Shaping a nanobody against the microsporidian protein ECU09_1695

Let's begin with a phenylalanine. It sits at the end of a helix in our target, the ECU09_1695 protein from Microsporidia, and our nanobody surrounds its ring with framework and loop residues. Every structure and outcome here is computed, and none comes from an assay.

Here is the target: MLPESVSNLYKDLRSVACRFKSPAFGSYFLGKVEDDFKDIKLKSCDGKDERAIERYLEEQGKLLDVLKRQTDIYNMFYDDSSWI

And here is the starting nanobody: EVQLVESGGGLVQPGGSLRLSCAASGFTISSYDMSWVRQAPGKGLEWIGRIDPKGTPNYNPSLKSLVTISRDNSKNTLYLQMNSLRAEDTATYYCARQRIVRYSGLPLLEVYWGQGTTVTVSS

Modelled complex:
């Protein structure tokens, strides 16, 4: 079983990715979040490889910080009438 | 070096008009999406509008009747015309350059901000 810390970070990442007003950016980052979560289940042997879990938590924690800032910035400049 | 310098701010009476300028250097403004954004005292940022590389403006629907964005490519300068000004239009006005860049394979929005120019509408 994956640690609760991994599951909580995954939920936070999904939540932020869904905040993008842009469907293209939202779909891209949501897909990345899902793929990275599936990957850590495999590479950690379902939570048994502690070093793999530590790397995931560090890398995805940084991604969460980036996405929080990017959703705020991008949504400020997003206009539904543009072709993005 | 990239630089954006806003000017034209000041004190104006309600019902008045004002044109703000944003002089750009270090890049060609017609190659980027260029935006105007404002921040009223104690408030968050409010997007006013954008002009794309083709010269097509798009506006915040709540401000569309009051503002016009244009540019003069020969002077590398962006403009914001504001009409029928009200006390709630008191704010610091910023121009901004935006583009999508890739950092470590991630598509990120990069925004370069000017220093801002302050408009005060006294009532």
């Amino acid at each position: 079983m994956l640690p609760e810390s991994v599951s909580n970070l995954y939920k936070d990442l999904r939540s932020v990715a869904c905040r993008f007003k842009s469907p293209a950016f939202g779909s891209y980052f949501l897909g990345k979040v899902e793929d990275d979560f599936k990957d850590i289940k495999l590479k950690s042997c379902d939570g048994k490889d502690e070093r793999a879990i530590e790397r995931y938590l560090e890398e995805q924690g940084k991604l969460l910080d980036v996405l929080k800032r990017q959703t705020d910035i991008y949504n400020m400049f997003y206009d539904d009438s543009s072709w993005i | 070096e990239v630089q954006l310098v806003e000017s034209g701010g000041g004190l104006v009476q309600p019902g008045g008009s004002l044109r703000l300028s944003c002089a750009a250097s270090g890049f060609t403004i017609s190659s980027y999406d260029m935006s105007w954004v404002r921040q009223a005292p104690g408030k968050g940022l409010e997007w006013i509008g954008r002009i794309d590389p083709k010269g097509t403006p798009n506006y915040n629907p709540s401000l569309k009747s009051l503002v016009t964005i244009s540019r003069d490519n020969s002077k590398n300068t962006l403009y914001l015309q504001m009409n029928s000004l009200r006390a709630e239009d008191t704010a610091t006005y910023y121009c901004a350059r935006q583009r999508i860049v890739r950092y470590s394979g991630l598509p990120l929005l990069e925004v370069y901000w000017g220093q801002g120019t302050t408009v005060t509408v006294s009532s």

We number sequentially along each chain, without an antibody scheme, which makes that ring the target's Phe77. Beside it, the binder's CDR3 covers a helical surface rich in aromatic residues, while CDR2 meets a polar stretch of the target's tail. Each round modifies the best design so far, the parent sequence, and is judged against it. Substitutions are always in the binder.

Round 1. Ile100His + Leu106Phe changes two CDR3 residues, which rest against the target's Phe25 and Lys32, respectively. Probably, the pair leaves the binder holding the target less tightly. The variant cannot be placed reliably, so its contacts are unknown. Histidine adds polarity and phenylalanine adds bulk, and either could be responsible.

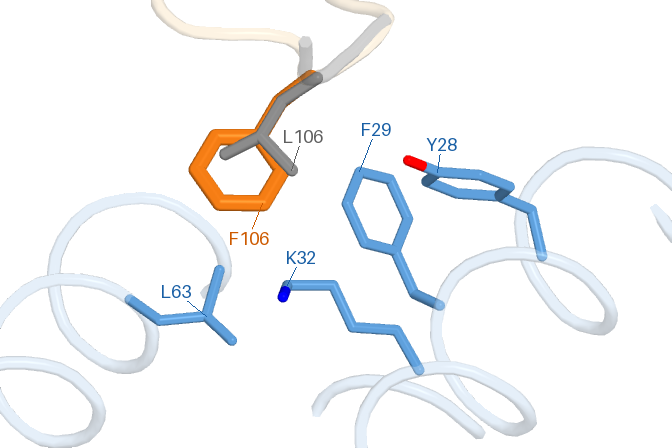
Leu106Phe, with the old side chain in gray, the new one in orange, and target residues Tyr28, Phe29, Lys32 and Leu63 in blue. The close-ups each come from a single predicted structure, whose polar contacts are dashed; the discussion ignores those that don't recur across predictions.

Round 2. Ile100Leu simply moves a branch in the side chain that touches the target's Phe25. The variant is predicted to lose affinity. We have no dependable structure for it, but since size and hydrophobicity hardly change, shape seems to matter here.

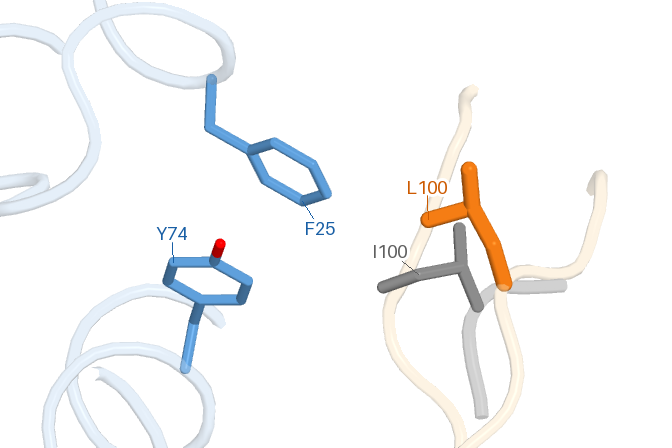
Ile100Leu beside the target's Phe25 and Tyr74.

Round 3. Ile100Gln + Leu106Trp puts an amide at the contact with the target's Phe25 and an indole at the contact with its Lys32. The prediction flags a possible affinity loss. The new contacts are uncertain; the cost could come from poorer nonpolar packing, from crowding, or from both.

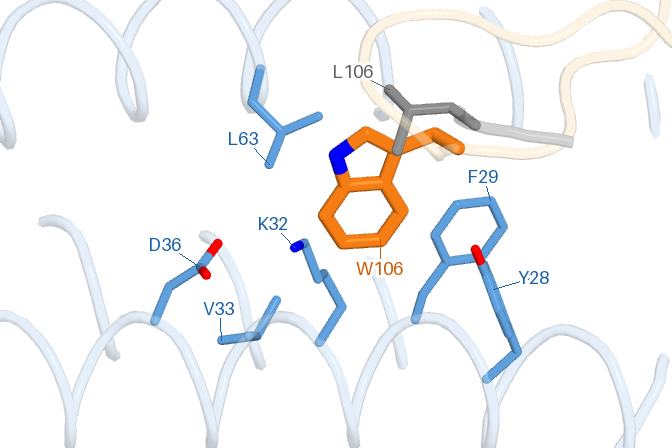
Leu106Trp among target residues including Tyr28, Phe29, Lys32 and Asp36.

Round 4. Now to CDR2, with Arg50Phe + Asn58Met. Arg50 forms a salt bridge with the target's Asp79 and a hydrogen bond to its Phe77 backbone, while Asn58 hydrogen-bonds to its Ser81. With these substitutions, predicted binding weakens. No clear pose emerges, but neither nonpolar replacement can reproduce those bonds, which is a plausible explanation.

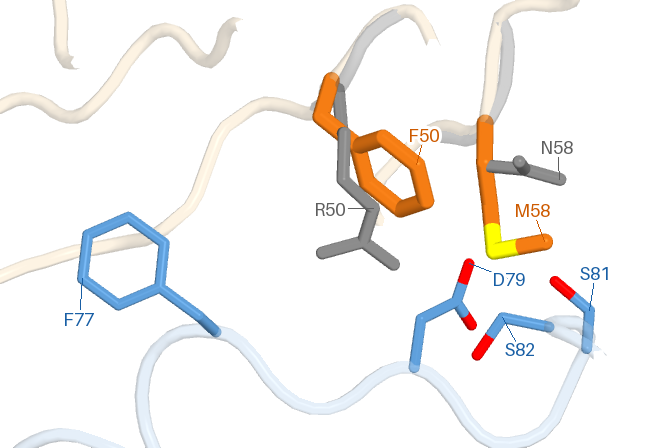
Arg50Phe + Asn58Met laid onto the parent's pose, near the target's Phe77, Asp79, Ser81 and Ser82.

Round 5. Leu109Arg replaces a CDR3 leucine that nestles against the target's Ile73, Tyr74 and Phe77 and makes a backbone hydrogen bond to its Gln70. Modeling suggests that the binder loses affinity. Where the arginine goes is unresolved, though burying a charge among those side chains is likely to be costly.

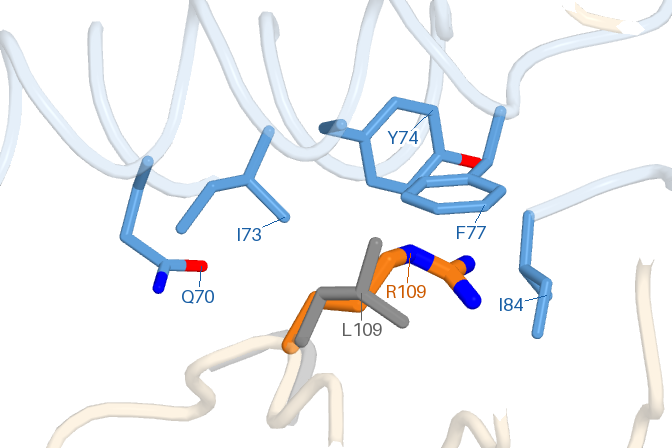
Leu109Arg with the target's Gln70, Ile73, Tyr74, Phe77 and Ile84.

Round 6. Ala96Ser adds a hydroxyl at the base of CDR3, where the alanine's methyl group meets the target's Phe77. This probably leaves the binder less tightly bound, according to the prediction. The geometry is uncertain, but a hydroxyl beside that ring may give up water without finding a new partner.

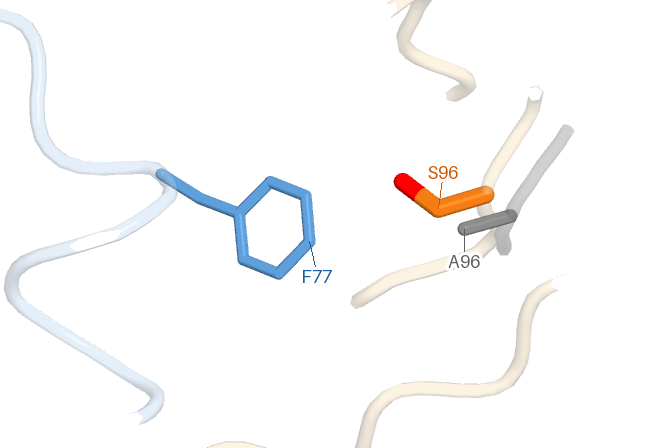
Ala96Ser next to the target's Phe77.

Round 7. Gln98Ile makes another CDR3 neighbor of the target's Phe77 more hydrophobic. The variant loses affinity in the calculation, and no trustworthy arrangement shows us why. Perhaps the branched isoleucine fits less well than a flexible glutamine; hydrophobicity alone does not appear to be enough.

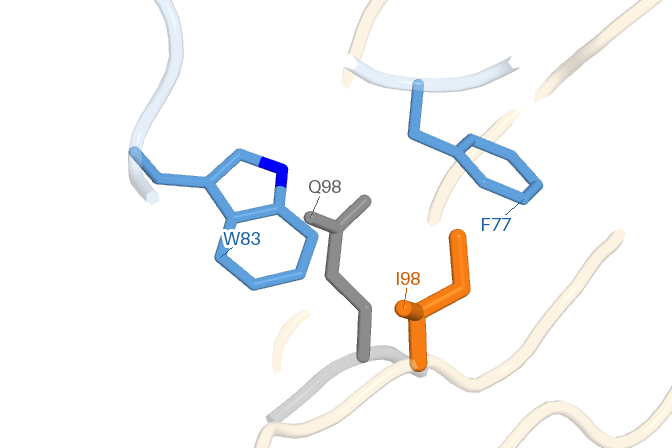
Gln98Ile with the target's Phe77 and Trp83.

Round 8. Leu106Trp now comes alone, enlarging the residue that lies against the target's Lys32. The computed result points to a possible loss of affinity. We cannot place the indole with confidence, but it may be too large for this spot. It evidently needs no help from Ile100Gln to have an effect.

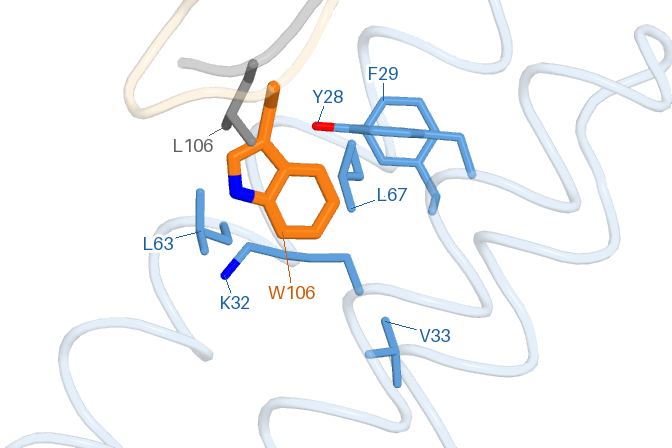
Leu106Trp among target residues including Tyr28, Phe29, Lys32 and Leu67.

Round 9. In Ile100Val + Leu108Glu, we shorten the side chain touching the target's Phe25 and put an acid where a CDR3 leucine meets its Val66 and Gln70. With this pair, modeled binding weakens. The contacts are unresolved, and we cannot separate reduced packing from the cost of a new charge.

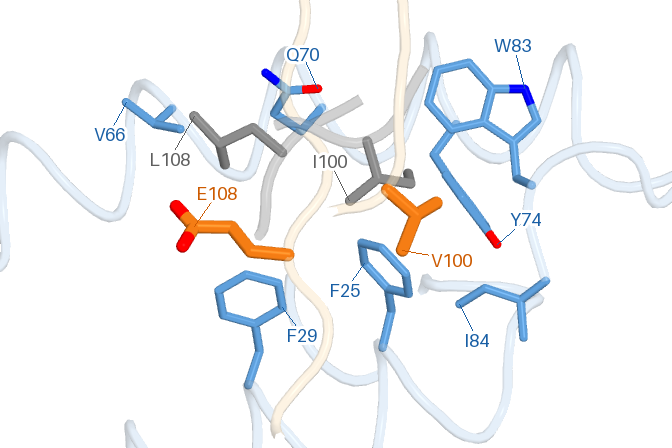
Ile100Val + Leu108Glu with target residues including Phe25, Phe29, Val66 and Gln70.

Round 10. Ile100Met + Leu108Tyr gives the same positions uncharged replacements, a flexible chain at the target's Phe25 and a ring at its Val66 and Gln70. Modeling suggests that affinity falls. No convincing pose results. Since no charge is added, altered shape at either position is a reasonable suspect.

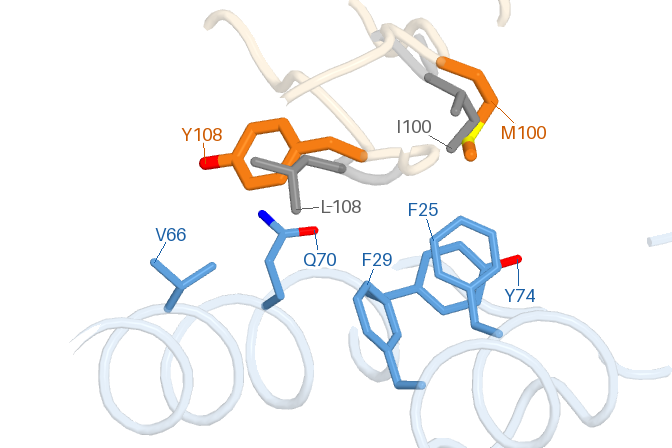
Ile100Met + Leu108Tyr laid onto the parent's pose, with the target's Phe25, Phe29, Val66, Gln70 and Tyr74.

Round 11. Leu108Asp changes only the leucine facing the target's Val66 and Gln70. We expect it to leave the binder attached less tightly. Without a reliable structure we can only infer the reason: a short carboxylate offers little packing surface and is expensive to pull out of water.

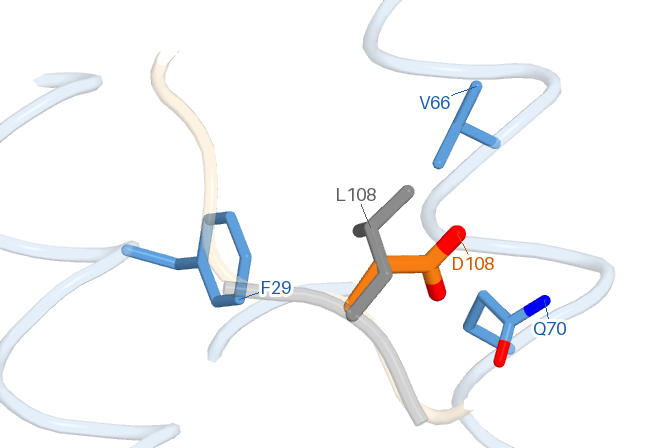
Leu108Asp near the target's Phe29, Val66 and Gln70.

Round 12. Asn58Gln + Ile100Phe lengthens the amide that bonds to the target's Ser81 and brings a ring to the contact with its Phe25. This variant is computed to lose affinity. Its placement is doubtful, and either the longer reach or the added bulk might be the cause.

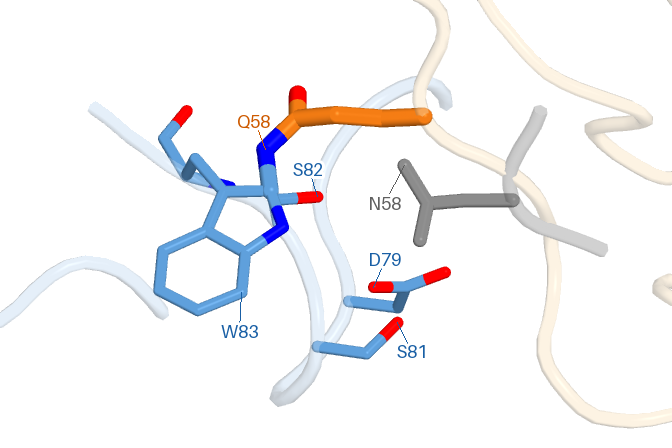
Asn58Gln beside the target's Asp79, Ser81, Ser82 and Trp83.

Round 13. Leu109Glu introduces a negative charge where leucine touches the target's Ile73, Tyr74 and Phe77. Here the prediction signals a possible affinity loss. The new contacts are unknown, but with both charges now faring poorly, this patch seems to prefer a nonpolar partner.

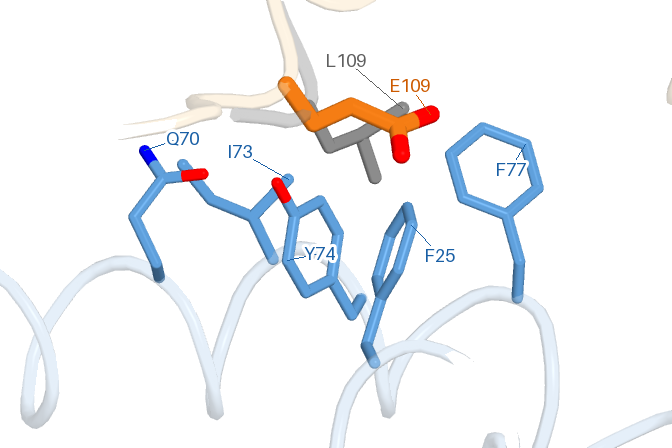
Leu109Glu with the target's Phe25, Gln70, Ile73, Tyr74 and Phe77.

Round 14. Consider Ser35Thr + Gly105Ser. Ser35, in CDR1, touches the target's Phe77, and the backbone of Gly105, in CDR3, hydrogen-bonds to the target's Tyr28. With both enlarged, predicted binding weakens. The complex is poorly defined; threonine might crowd the ring, or serine might restrict a bend that glycine allows.

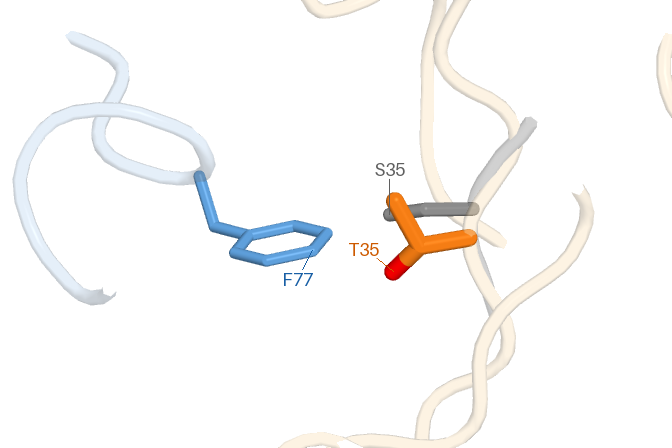
Ser35Thr next to the target's Phe77.

Round 15. Still working from the starting design, Asn58His puts an imidazole in place of the CDR2 amide that hydrogen-bonds to the target's Ser81. Modeling suggests that the binder gains a great deal of affinity, and this becomes the parent sequence. His58 keeps the bond to Ser81. The binder's Arg50 now bonds to that serine too, giving up the target's Phe77 backbone. The rigid ring may organize this polar cluster better, although one exchanged bond hardly explains so large a gain.

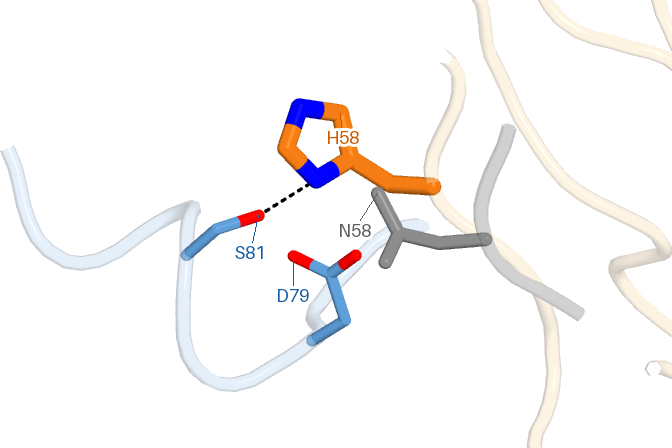
Asn58His with the target's Asp79 and Ser81.

Round 16. Gly105Pro + Pro107Arg moves a proline within CDR3 and adds a charge. In the new parent sequence, Gly105 only grazes the target's Tyr28, while Pro107 lies against its Tyr28 and Phe29. The pair is predicted to leave the binder far less tightly bound. No credible pose is available; the loop may be distorted, or arginine may suit the aromatic patch poorly.

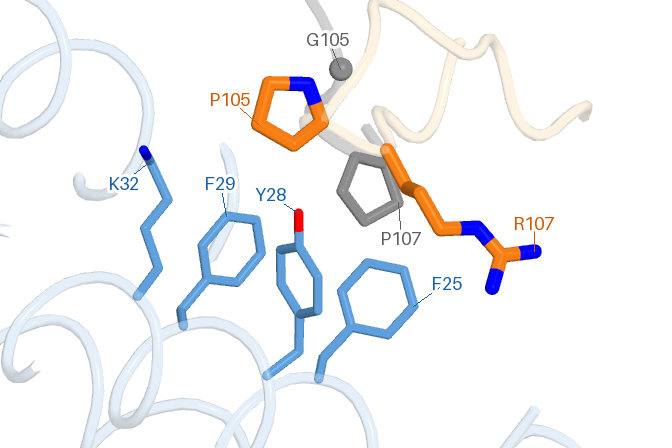
Gly105Pro + Pro107Arg laid onto the parent's pose, near the target's Phe25, Tyr28, Phe29 and Lys32.

Round 17. Arg50Asn + Pro107Arg replaces the arginine that engages the target's Asp79 and Ser81, along with the proline against its Tyr28 and Phe29. The variant suffers a large loss of predicted affinity. Its contacts are uncertain, but asparagine cannot make the salt bridge. Pro107Arg now appears in two steep declines, which makes it suspect without isolating it.

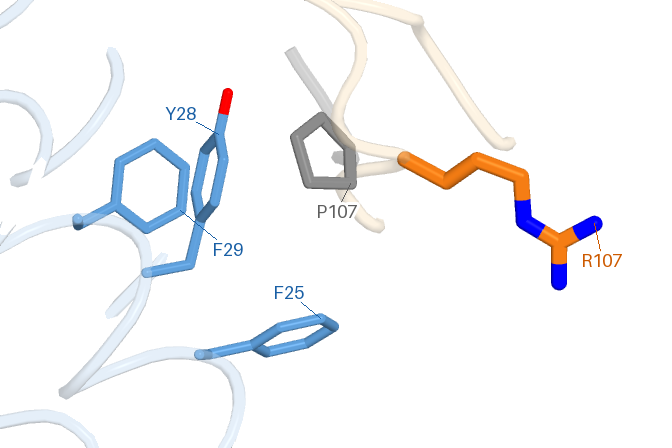
Pro107Arg beside the target's Phe25, Tyr28 and Phe29.

Round 18. Pro107Val + Leu109Phe exchanges the proline on the target's Tyr28 and Phe29, and the leucine that touches its Tyr74 and Phe77 and makes a backbone bond to its Gln70. With this pair, predicted binding improves greatly, and both substitutions are kept. Val107 contacts the target's Phe25 and Tyr28, leaving Phe29 and adding a backbone hydrogen bond to Tyr28. Phe109 preserves the leucine's contacts and also reaches the target's Phe25 and Ile73, while the binder's Leu108 loses touch with the target's Val66. Plausibly, the larger ring fills the aromatic patch, and valine supplies the backbone NH that proline lacks. We cannot credit either alone.

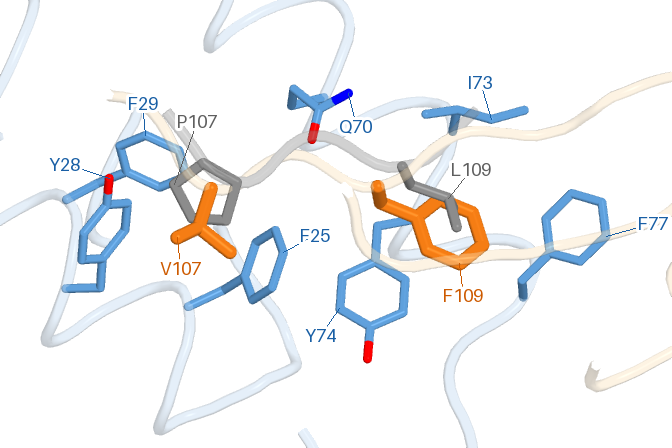
Pro107Val + Leu109Phe among target residues including Phe25, Tyr28, Gln70, Ile73, Tyr74 and Phe77.

Our best design therefore carries Asn58His + Pro107Val + Leu109Phe. It has a confidently modeled interface and is predicted to bind far better than the start.

Here is its sequence: EVQLVESGGGLVQPGGSLRLSCAASGFTISSYDMSWVRQAPGKGLEWIGRIDPKGTPHYNPSLKSLVTISRDNSKNTLYLQMNSLRAEDTATYYCARQRIVRYSGLVLFEVYWGQGTTVTVSS

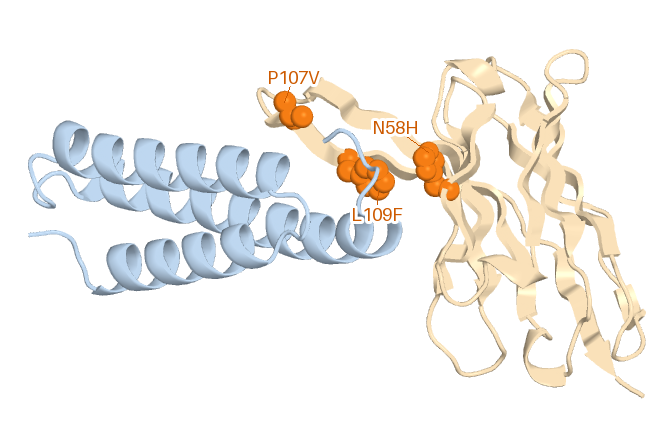
The whole final complex, with the target in pale blue, the binder in pale orange, and side chains that differ from the start as orange spheres.

So what does this target want? The predictions favor a close fit around its Phe77, supplied by the binder's Ser35, Val37, Trp47, Ala96, Gln98, Phe109, Val111 and Trp113. Alanine is preferred to serine at 96, and glutamine to isoleucine at 98. The framework contacts remain untested.

Along the helices, they favor nonpolar CDR3 side chains of particular shapes: Ile100 on the target's Phe25, Leu106 on its Lys32, Leu108 on its Gln70, and Val107 together with Phe109 across its aromatic rings, backed by backbone hydrogen bonds. At the tail, they favor polar partners, with Arg50 pairing with the target's Asp79, and both Arg50 and His58 bonding to its Ser81.

They argue against either charge at binder position 109, aspartate at 108, tryptophan at 106 and even leucine at 100. Removing Arg50 or placing arginine at 107 also looks unfavorable, though that evidence comes only from paired substitutions.